Minibinder design against a Streptomyces jelly roll domain protein

The target was a glycosylhydrolase-like jelly roll fold domain-containing protein from Streptomyces, possibly just one domain of it. The site spanned several strands and their neighbouring loops, and the binder was a helical miniprotein of 82 residues.

Target sequence: MYRAAKDGVRVPLDLEPYQTAVVVVRGGHRERPHLTESTVPVLSVERHGPVLRATVEASEAGTHRLVGTDGGHRYHGTVRVDDPLAPVPVDGDWRLTFEREGAQPVTAPLGSWTEHDALFSGSGTYTTDIDVDAVRLRDRRVLLDLGDVRDVAEVTVNGTVLPPLLWAPFVADVTGHVTAGRNTLRVRVANTLSNERKKPLPSGLLGPVTLRFRRRTTVELRRA

Starting binder: QEFDFERYLERFKKLAKKIMHRPSKGSSEKERKEDIQEVKDFFEEFKESLEESGDDDFNEKFEVLKEFVVKIFIALAFSRKQ

Predicted starting complex, target first:
Amino acid sequence: MYRAAKDGVRVPLDLEPYQTAVVVVRGGHRERPHLTESTVPVLSVERHGPVLRATVEASEAGTHRLVGTDGGHRYHGTVRVDDPLAPVPVDGDWRLTFEREGAQPVTAPLGSWTEHDALFSGSGTYTTDIDVDAVRLRDRRVLLDLGDVRDVAEVTVNGTVLPPLLWAPFVADVTGHVTAGRNTLRVRVANTLSNERKKPLPSGLLGPVTLRFRRRTTVELRRA
Amino acid sequence: QEFDFERYLERFKKLAKKIMHRPSKGSSEKERKEDIQEVKDFFEEFKESLEESGDDDFNEKFEVLKEFVVKIFIALAFSRKQ
Repeated sequence: MYRAAKDGVRVPLDLEPYQTAVVVVRGGHRERPHLTESTVPVLSVERHGPVLRATVEASEAGTHRLVGTDGGHRYHGTVRVDDPLAPVPVDGDWRLTFEREGAQPVTAPLGSWTEHDALFSGSGTYTTDIDVDAVRLRDRRVLLDLGDVRDVAEVTVNGTVLPPLLWAPFVADVTGHVTAGRNTLRVRVANTLSNERKKPLPSGLLGPVTLRFRRRTTVELRRA
Repeated sequence: QEFDFERYLERFKKLAKKIMHRPSKGSSEKERKEDIQEVKDFFEEFKESLEESGDDDFNEKFEVLKEFVVKIFIALAFSRKQ
């Protein structure tokens, strides 16, 4: 077992009077490869022979620059992302149905459900459809950003229920669930009990709701 | 030594994530009861630590804790009404 220190490493060594140990110290100190500068989020960095290989996730098209190190050398790389990555707003009307007996659906732009029933506590379901071009889905991680939610949300995409969201950021990974063409989104929202009977507070899916795209790709970094 | 509310809250969030990402197919009523009990046990541990800390903000922090528990149980109820 060893521990790195800022001027070397510390290695415990335990010898009895008649024992001998040979400690071989290899020259140079190398850190695990990592990036020191990047215009994009980095998922991993590995050594690949004389280069470093980084997996990154771009949210914008354009040329992205990376700088890395292995403790001994400095490495540089760039990658160009040409794919359309602009977010797609989900900004039409939604059908809101409260989960109470006799409730009638309401079709409206997003907003607090207190605008429809100021004292309601419980759950409501927001439903809408979106069209997505196939070009936006190729080699992408796709995120549904719900914006502001009061207070708990559960997303269903094309009939598949995703894990609930309990705190900000209210973002669901919908990769593989959103398909080319028409998609049905359902967002079930519940407010908490703590404020229901005393005064109305903003509740529901407040938005803005946005479909966001992340292009995952690899970049080789070469020694400078 | 010092009570760290944010670290306890992060531990609670990790528990919630574990429960929320459990596959619902094949899940038993036994697993659900165990998850509920684990949440209750952690809530009591968190509450007791907050009480013992003597924190001047006990009431405010306890409301946050209670709200978080409510959110977990709401999420569990979502899975039963699918």

All structures and binding effects described here were predicted by computation, and none was measured.

At the start, binder helix 1 lay against target Pro163, Pro164, Leu166 and Trp167. Helix 3 also met this stretch and, with the binder's tail, reached target Val152, Glu154, Val161, Arg188, Ala190 and Thr192. Each design added mutations to the parent, meaning the best binder so far, and was compared with it.

Design 1, Lys13Trp + Ile74Val, scored far below the parent and could not be placed reliably on the target. Binder Lys13, in helix 1, had rested on target Trp167, and Ile74, in helix 3, on target Val152. A bulky indole may have crowded the first contact, or the shorter valine may have loosened the second.

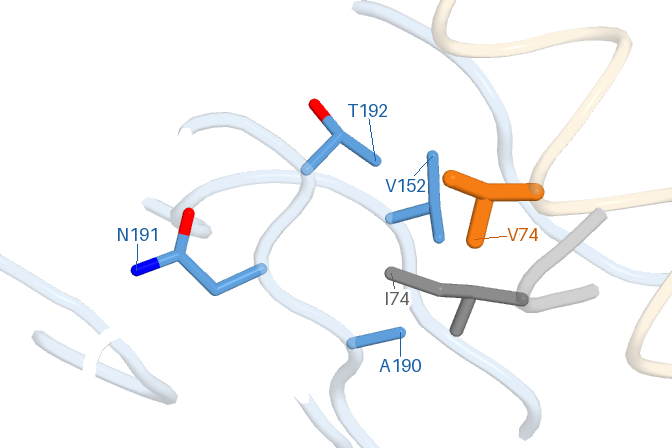
Ile74Val near target Val152 and Thr192, with the old side chain gray, the new one orange and target residues blue. Here and below, any dashes link polar atoms that lie close in one sampled model; only those that persist from model to model count as bonds in the text.

Design 2, Lys13Leu + Lys17Tyr + Phe78Ala, also fell far below the parent, with no dependable binding mode. Both binder lysines had flanked target Trp167, while Phe78 in helix 3 had covered target Glu154, Arg188 and Ala190. Alanine would leave most of that strand surface bare, although any of the mutations could have been responsible.

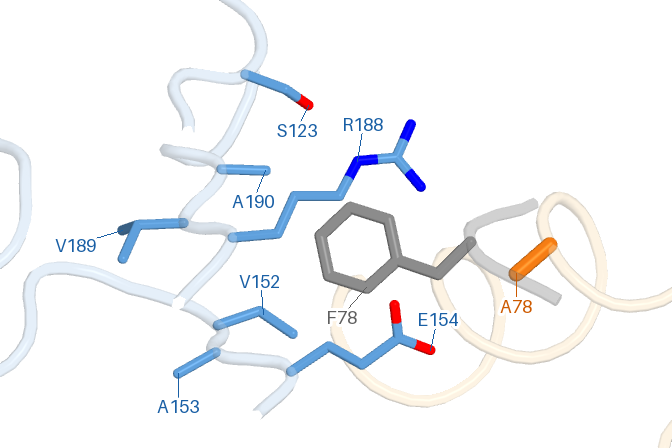
Phe78Ala, overlaid on the parent's pose, near target Glu154, Arg188 and Ala190.

Design 3 combined Lys13Tyr + Lys71Gln + Phe78Glu and scored far below the parent, its position on the target uncertain. Binder Lys71 in helix 3 had lain along target Val152, Leu166 and Thr192 and hydrogen-bonded to the Leu166 backbone. Glutamine is shorter and uncharged, and glutamate at 78 would bring negative charge close to target Glu154.

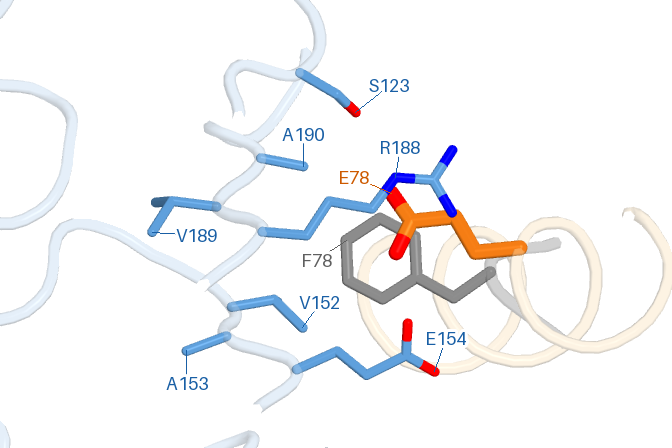
Phe78Glu, overlaid on the parent's pose, near target Glu154 and Arg188.

Design 4, Lys17Phe + Met20Val, scored above the parent and replaced it. Binder residue 17 moved from target Trp167 to target Tyr18, pairing two aromatic rings, while Val20 kept methionine's contacts with target Pro164 and Leu166. Binder Lys81 also no longer sat close to the like charge of target Arg188. Either the ring contact or the eased repulsion could have helped.

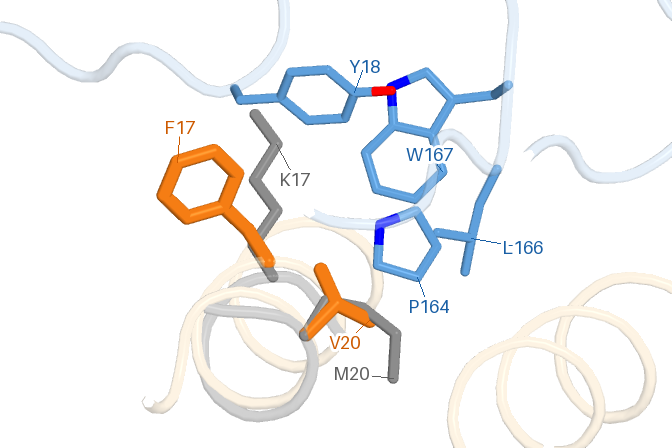
Lys17Phe and Met20Val with target Tyr18, Pro164, Leu166 and Trp167.

With Lys13Ala + Phe78Met, design 5 dropped far below the new parent and gave no trustworthy complex. Alanine removed most of the side chain that had met target Trp167. Methionine kept position 78 hydrophobic but lacked the flat ring that had covered target Val152, Glu154, Arg188 and Ala190. The two effects could not be separated.

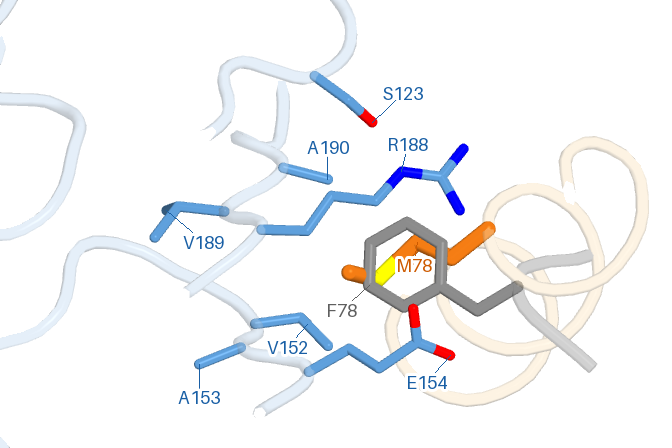
Phe78Met near target Val152, Glu154, Arg188 and Ala190.

Design 6, Lys81Ser + Gln82His, came out above the parent and was carried forward. At the end of helix 3, Lys81 had only grazed target Val161, whereas Ser81 hydrogen-bonded to target Arg188. Binder Gln82 had bonded to Arg188 through its backbone, and His82 instead hydrogen-bonded to target Glu154 and lay against it and Val161. Neutral polar groups plausibly suited this pair of opposite target charges.

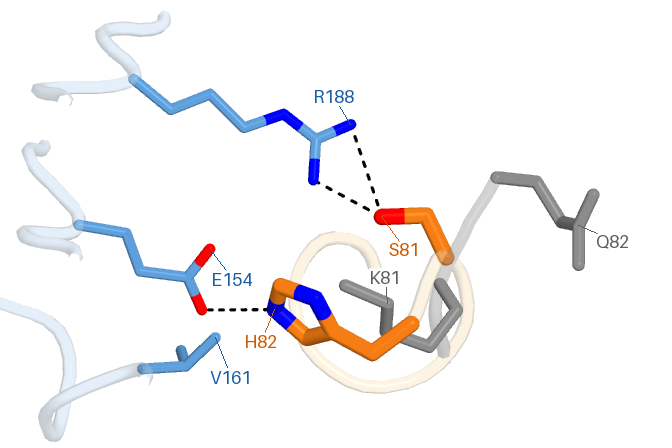
Lys81Ser and Gln82His with target Glu154, Val161 and Arg188, the old binder overlaid on the new pose.

Design 7, Val20Met + Phe68Met + Ala75Gly, scored above the parent and took its place. The restored Met20 still met target Pro164 and Leu166, and Met68 in helix 3 took over phenylalanine's contact with target Trp167. Gly75 only brushed Pro164 and Leu166, where alanine had pressed against them.

Elsewhere, binder Ile72 reached Trp167 and Phe78 added contacts with target Val152 and Ala153. Binder Lys71 lost its hydrogen bond, Glu67 left target Thr192, and Ile74 left target Ala190. Less bulk at 68 and 75 may have let helix 3 settle differently, but no single mutation could be credited.

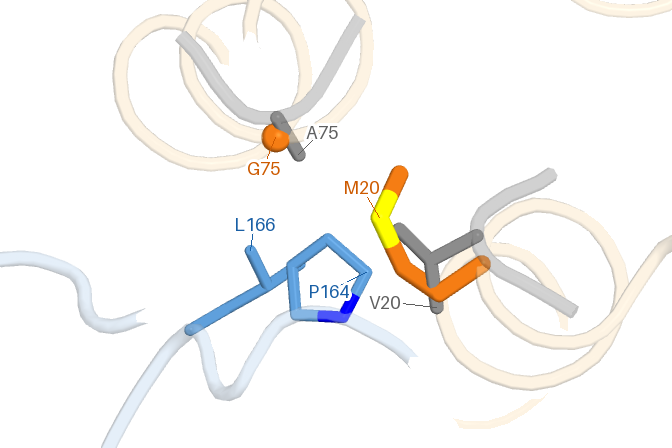
Val20Met and Ala75Gly beside target Pro164 and Leu166.

Design 8, Leu76Ile + Ser79Asn, scored about level with the parent and was not kept. Position 76 in helix 3 made no lasting target contact with either residue. Asn79 leaned on target Pro164, which serine had only skimmed, and binder Phe78 exchanged target Val189 for Pro164. These shifts brought no clear predicted benefit.

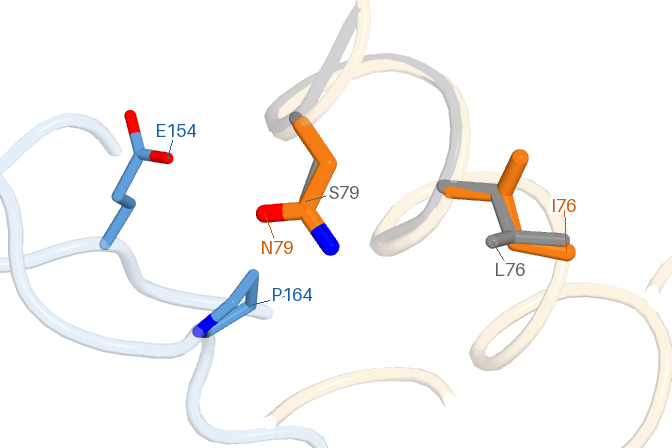
Leu76Ile and Ser79Asn, with target Glu154 and Pro164.

Design 9, Phe78Trp + His82Leu, scored below the parent. Binder Trp78 kept all of phenylalanine's contacts and added target Pro164, and Ile74 regained target Ala190. However, Leu82 lost touch with the target, giving up the hydrogen bond to Glu154, and binder Ser81 lost its bond to target Arg188. The extra packing apparently did not make up for the polar contacts.

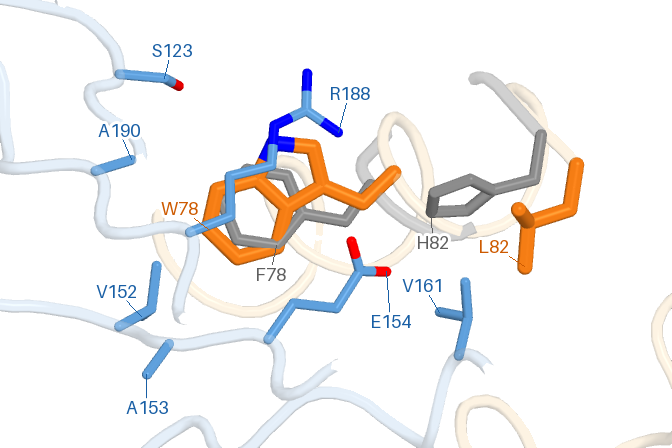
Phe78Trp and His82Leu near target Val152, Glu154, Val161 and Arg188.

Ala16Leu + Phe17Leu put design 10 far below the parent. In helix 1, Leu16 still met target Trp167, but Leu17 lost the contact with target Tyr18. Binder His21 also left target Pro163, and Ile72 left Trp167. This wider loss suggested that the larger residue at 16 might have wedged the binder away.

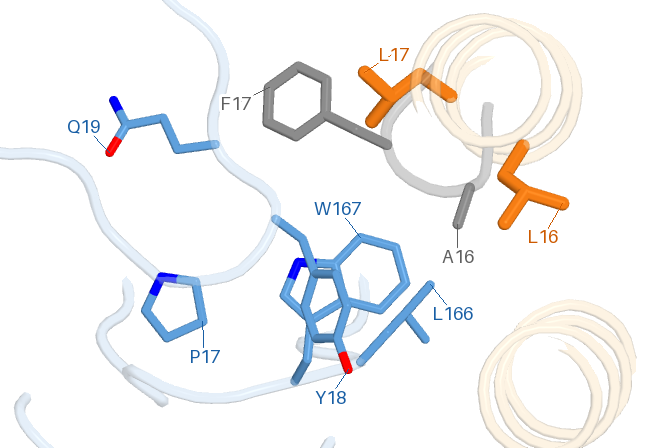
Ala16Leu and Phe17Leu near target Tyr18, Leu166 and Trp167.

Design 11, Lys13His + Lys71Ile, scored far below the parent, and no convincing docked arrangement emerged. The binder's lysines had lain against target Trp167 and against Val152 and Leu166, respectively. Lysine offers a long, flexible hydrocarbon stem with a charged tip, which neither a compact ring nor a branched side chain reproduces.

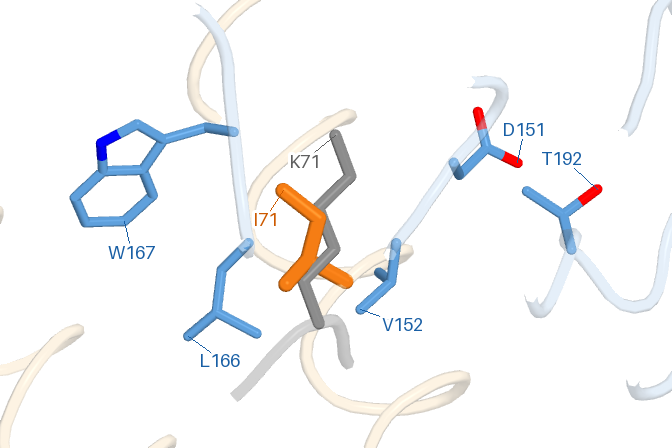
Lys71Ile near target Asp151, Val152, Leu166 and Trp167.

Design 12, Ser24Thr + Leu76Ile, roughly matched the parent, which was retained. Neither binder position, one in the loop after helix 1 and the other in helix 3, contacted the target steadily before or after. Conservative changes at such positions would be expected to matter little.

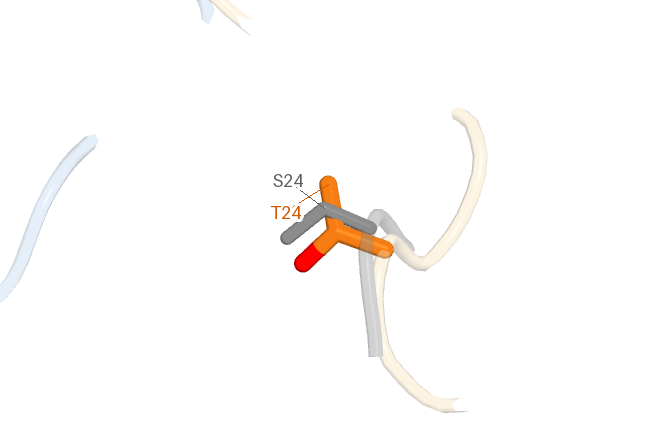
Ser24Thr, with no target residue near enough to be drawn.

Design 13, Val70Pro + Lys71Ile + Phe78Arg, landed far below the parent without a credible pose. Binder Val70 had touched target Thr192, and proline there could have distorted helix 3. Isoleucine again replaced the lysine over target Val152 and Leu166, while arginine at 78 would put a positive charge beside target Arg188.

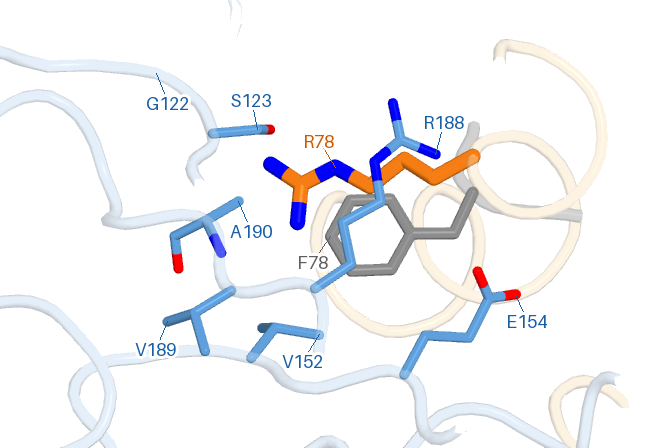
Phe78Arg, overlaid on the parent's pose, near target Val152, Glu154 and Arg188.

Design 14, Phe17Asn + Ser81Ala, scored about the same as the parent and was set aside. Binder Asn17 did not hold the contact with target Tyr18, and Ala81, lacking a hydroxyl, only grazed target Arg188. Neither the aromatic contact nor the serine hydrogen bond therefore appeared essential.

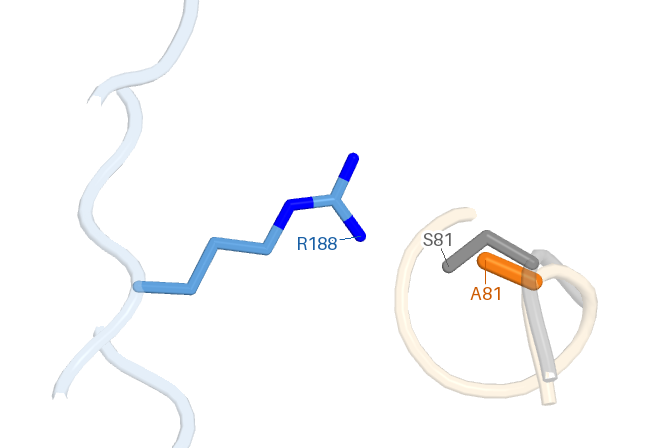
Ser81Ala beside target Arg188.

Design 15, Phe17Ile + Met68Phe, came in below the parent. Binder Ile17 turned from target Tyr18 to Trp167, and Phe68 also lay on Trp167, while binder Ile72 lost its contact with that ring. Since design 14 had tolerated losing Tyr18, altered packing around Trp167 was the likelier cause.

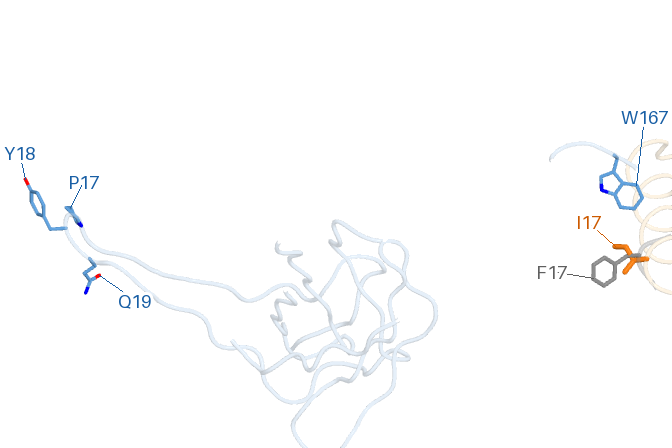
Phe17Ile near target Tyr18 and Trp167.

Design 16, Ala16Gly + Lys71His, scored far below the parent, and its placement was unreliable. Glycine removed the methyl group that had touched target Trp167 and may have weakened helix 1. Histidine probably could not follow lysine's path across target Val152 and Leu166, though the design did not show which mutation mattered more.

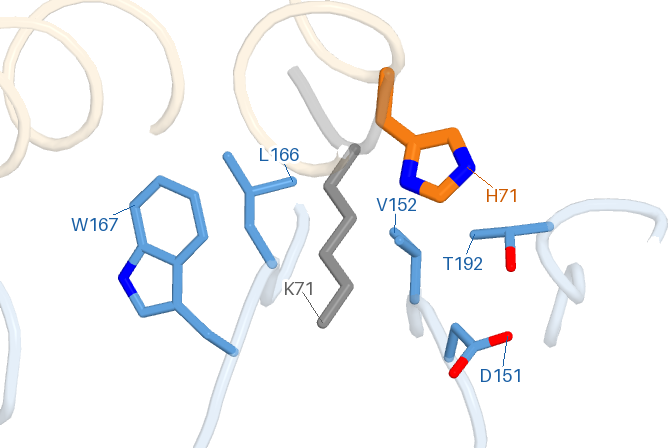
Lys71His, overlaid on the parent's pose, near target Asp151, Val152 and Leu166.

Design 17, Phe17Val + Val70Gly + Ser79Val, finished below the parent. Binder Val79 gained a firmer contact with target Pro164, but Val17 lost target Tyr18, Gly70 lost target Thr192, and Ile72 again came off target Trp167. Valine and glycine also form helices relatively poorly, which may have added to the cost.

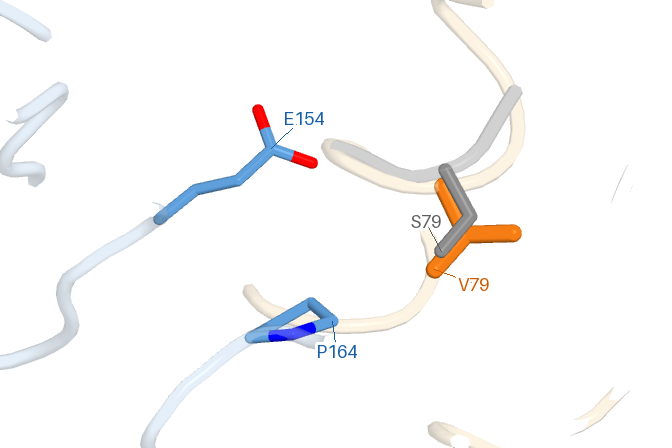
Ser79Val beside target Glu154 and Pro164.

Design 18, Phe17Lys + Asp56Pro, scored on a par with the parent and did not replace it. Binder Lys17 gave up target Tyr18, loop position 56 stayed clear of the target, and binder Lys71 regained target Thr192. Returning to the original lysine at little cost again suggested that Phe17 was dispensable in this parent.

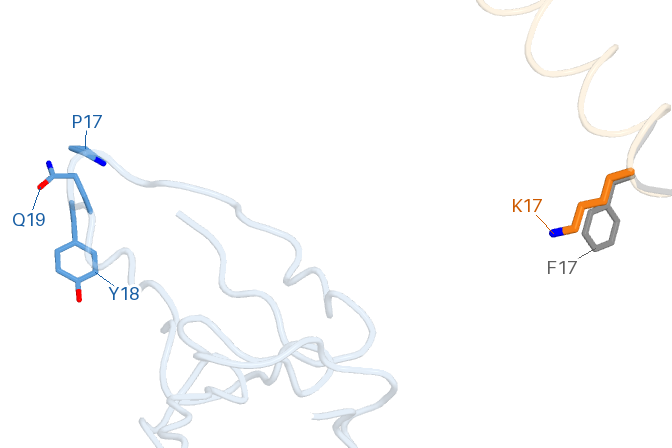
Phe17Lys near target Pro17, Tyr18 and Gln19.

Design 7 was the best overall, scoring far above the start with a confidently predicted interface. It carried Lys17Phe + Phe68Met + Ala75Gly + Lys81Ser + Gln82His, with position 20 back at methionine.

Final binder: QEFDFERYLERFKKLAFKIMHRPSKGSSEKERKEDIQEVKDFFEEFKESLEESGDDDFNEKFEVLKEMVVKIFIGLAFSRSH

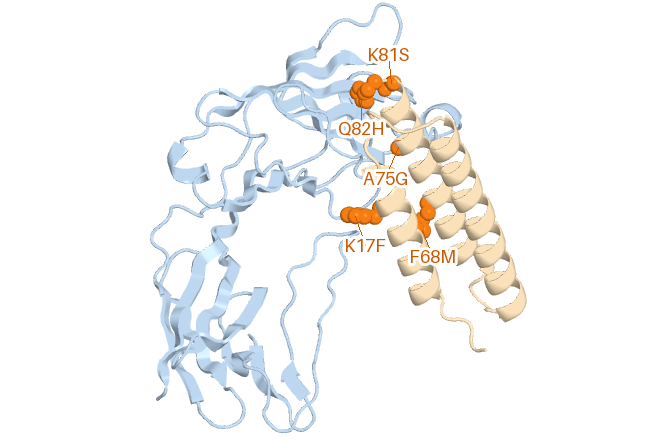
The final complex, with the target pale blue, the binder pale orange and side chains that differ from the start as orange spheres.

The predictions favored a binder that surrounded target Trp167 with Lys13, a small Ala16, a flexible Met68 and Ile72. Binder Met20 covered target Pro164 and Leu166, with glycine nearby at 75. Along helix 3, Val70, Lys71 and Ile74 met the patch formed by target Val152, Leu166 and Thr192, and aromatic Phe78 spread over the strands around Glu154 and Arg188. At the tail, the predictions favored histidine at 82 to bond with target Glu154 and a small neutral residue at 81 beside target Arg188.

They argued against replacing binder Lys13 or Lys71, or putting a nonaromatic residue at 78. Every such design lost a reliable pose, though each carried other mutations too. Changes at 16 or 70, leucine at 82 and branched aliphatic residues at 17 likewise appeared only in designs that scored below their parent. Position 17 otherwise accepted phenylalanine, asparagine or lysine, and the substitutions tried at 24, 56 and 76, away from the interface, made little predicted difference.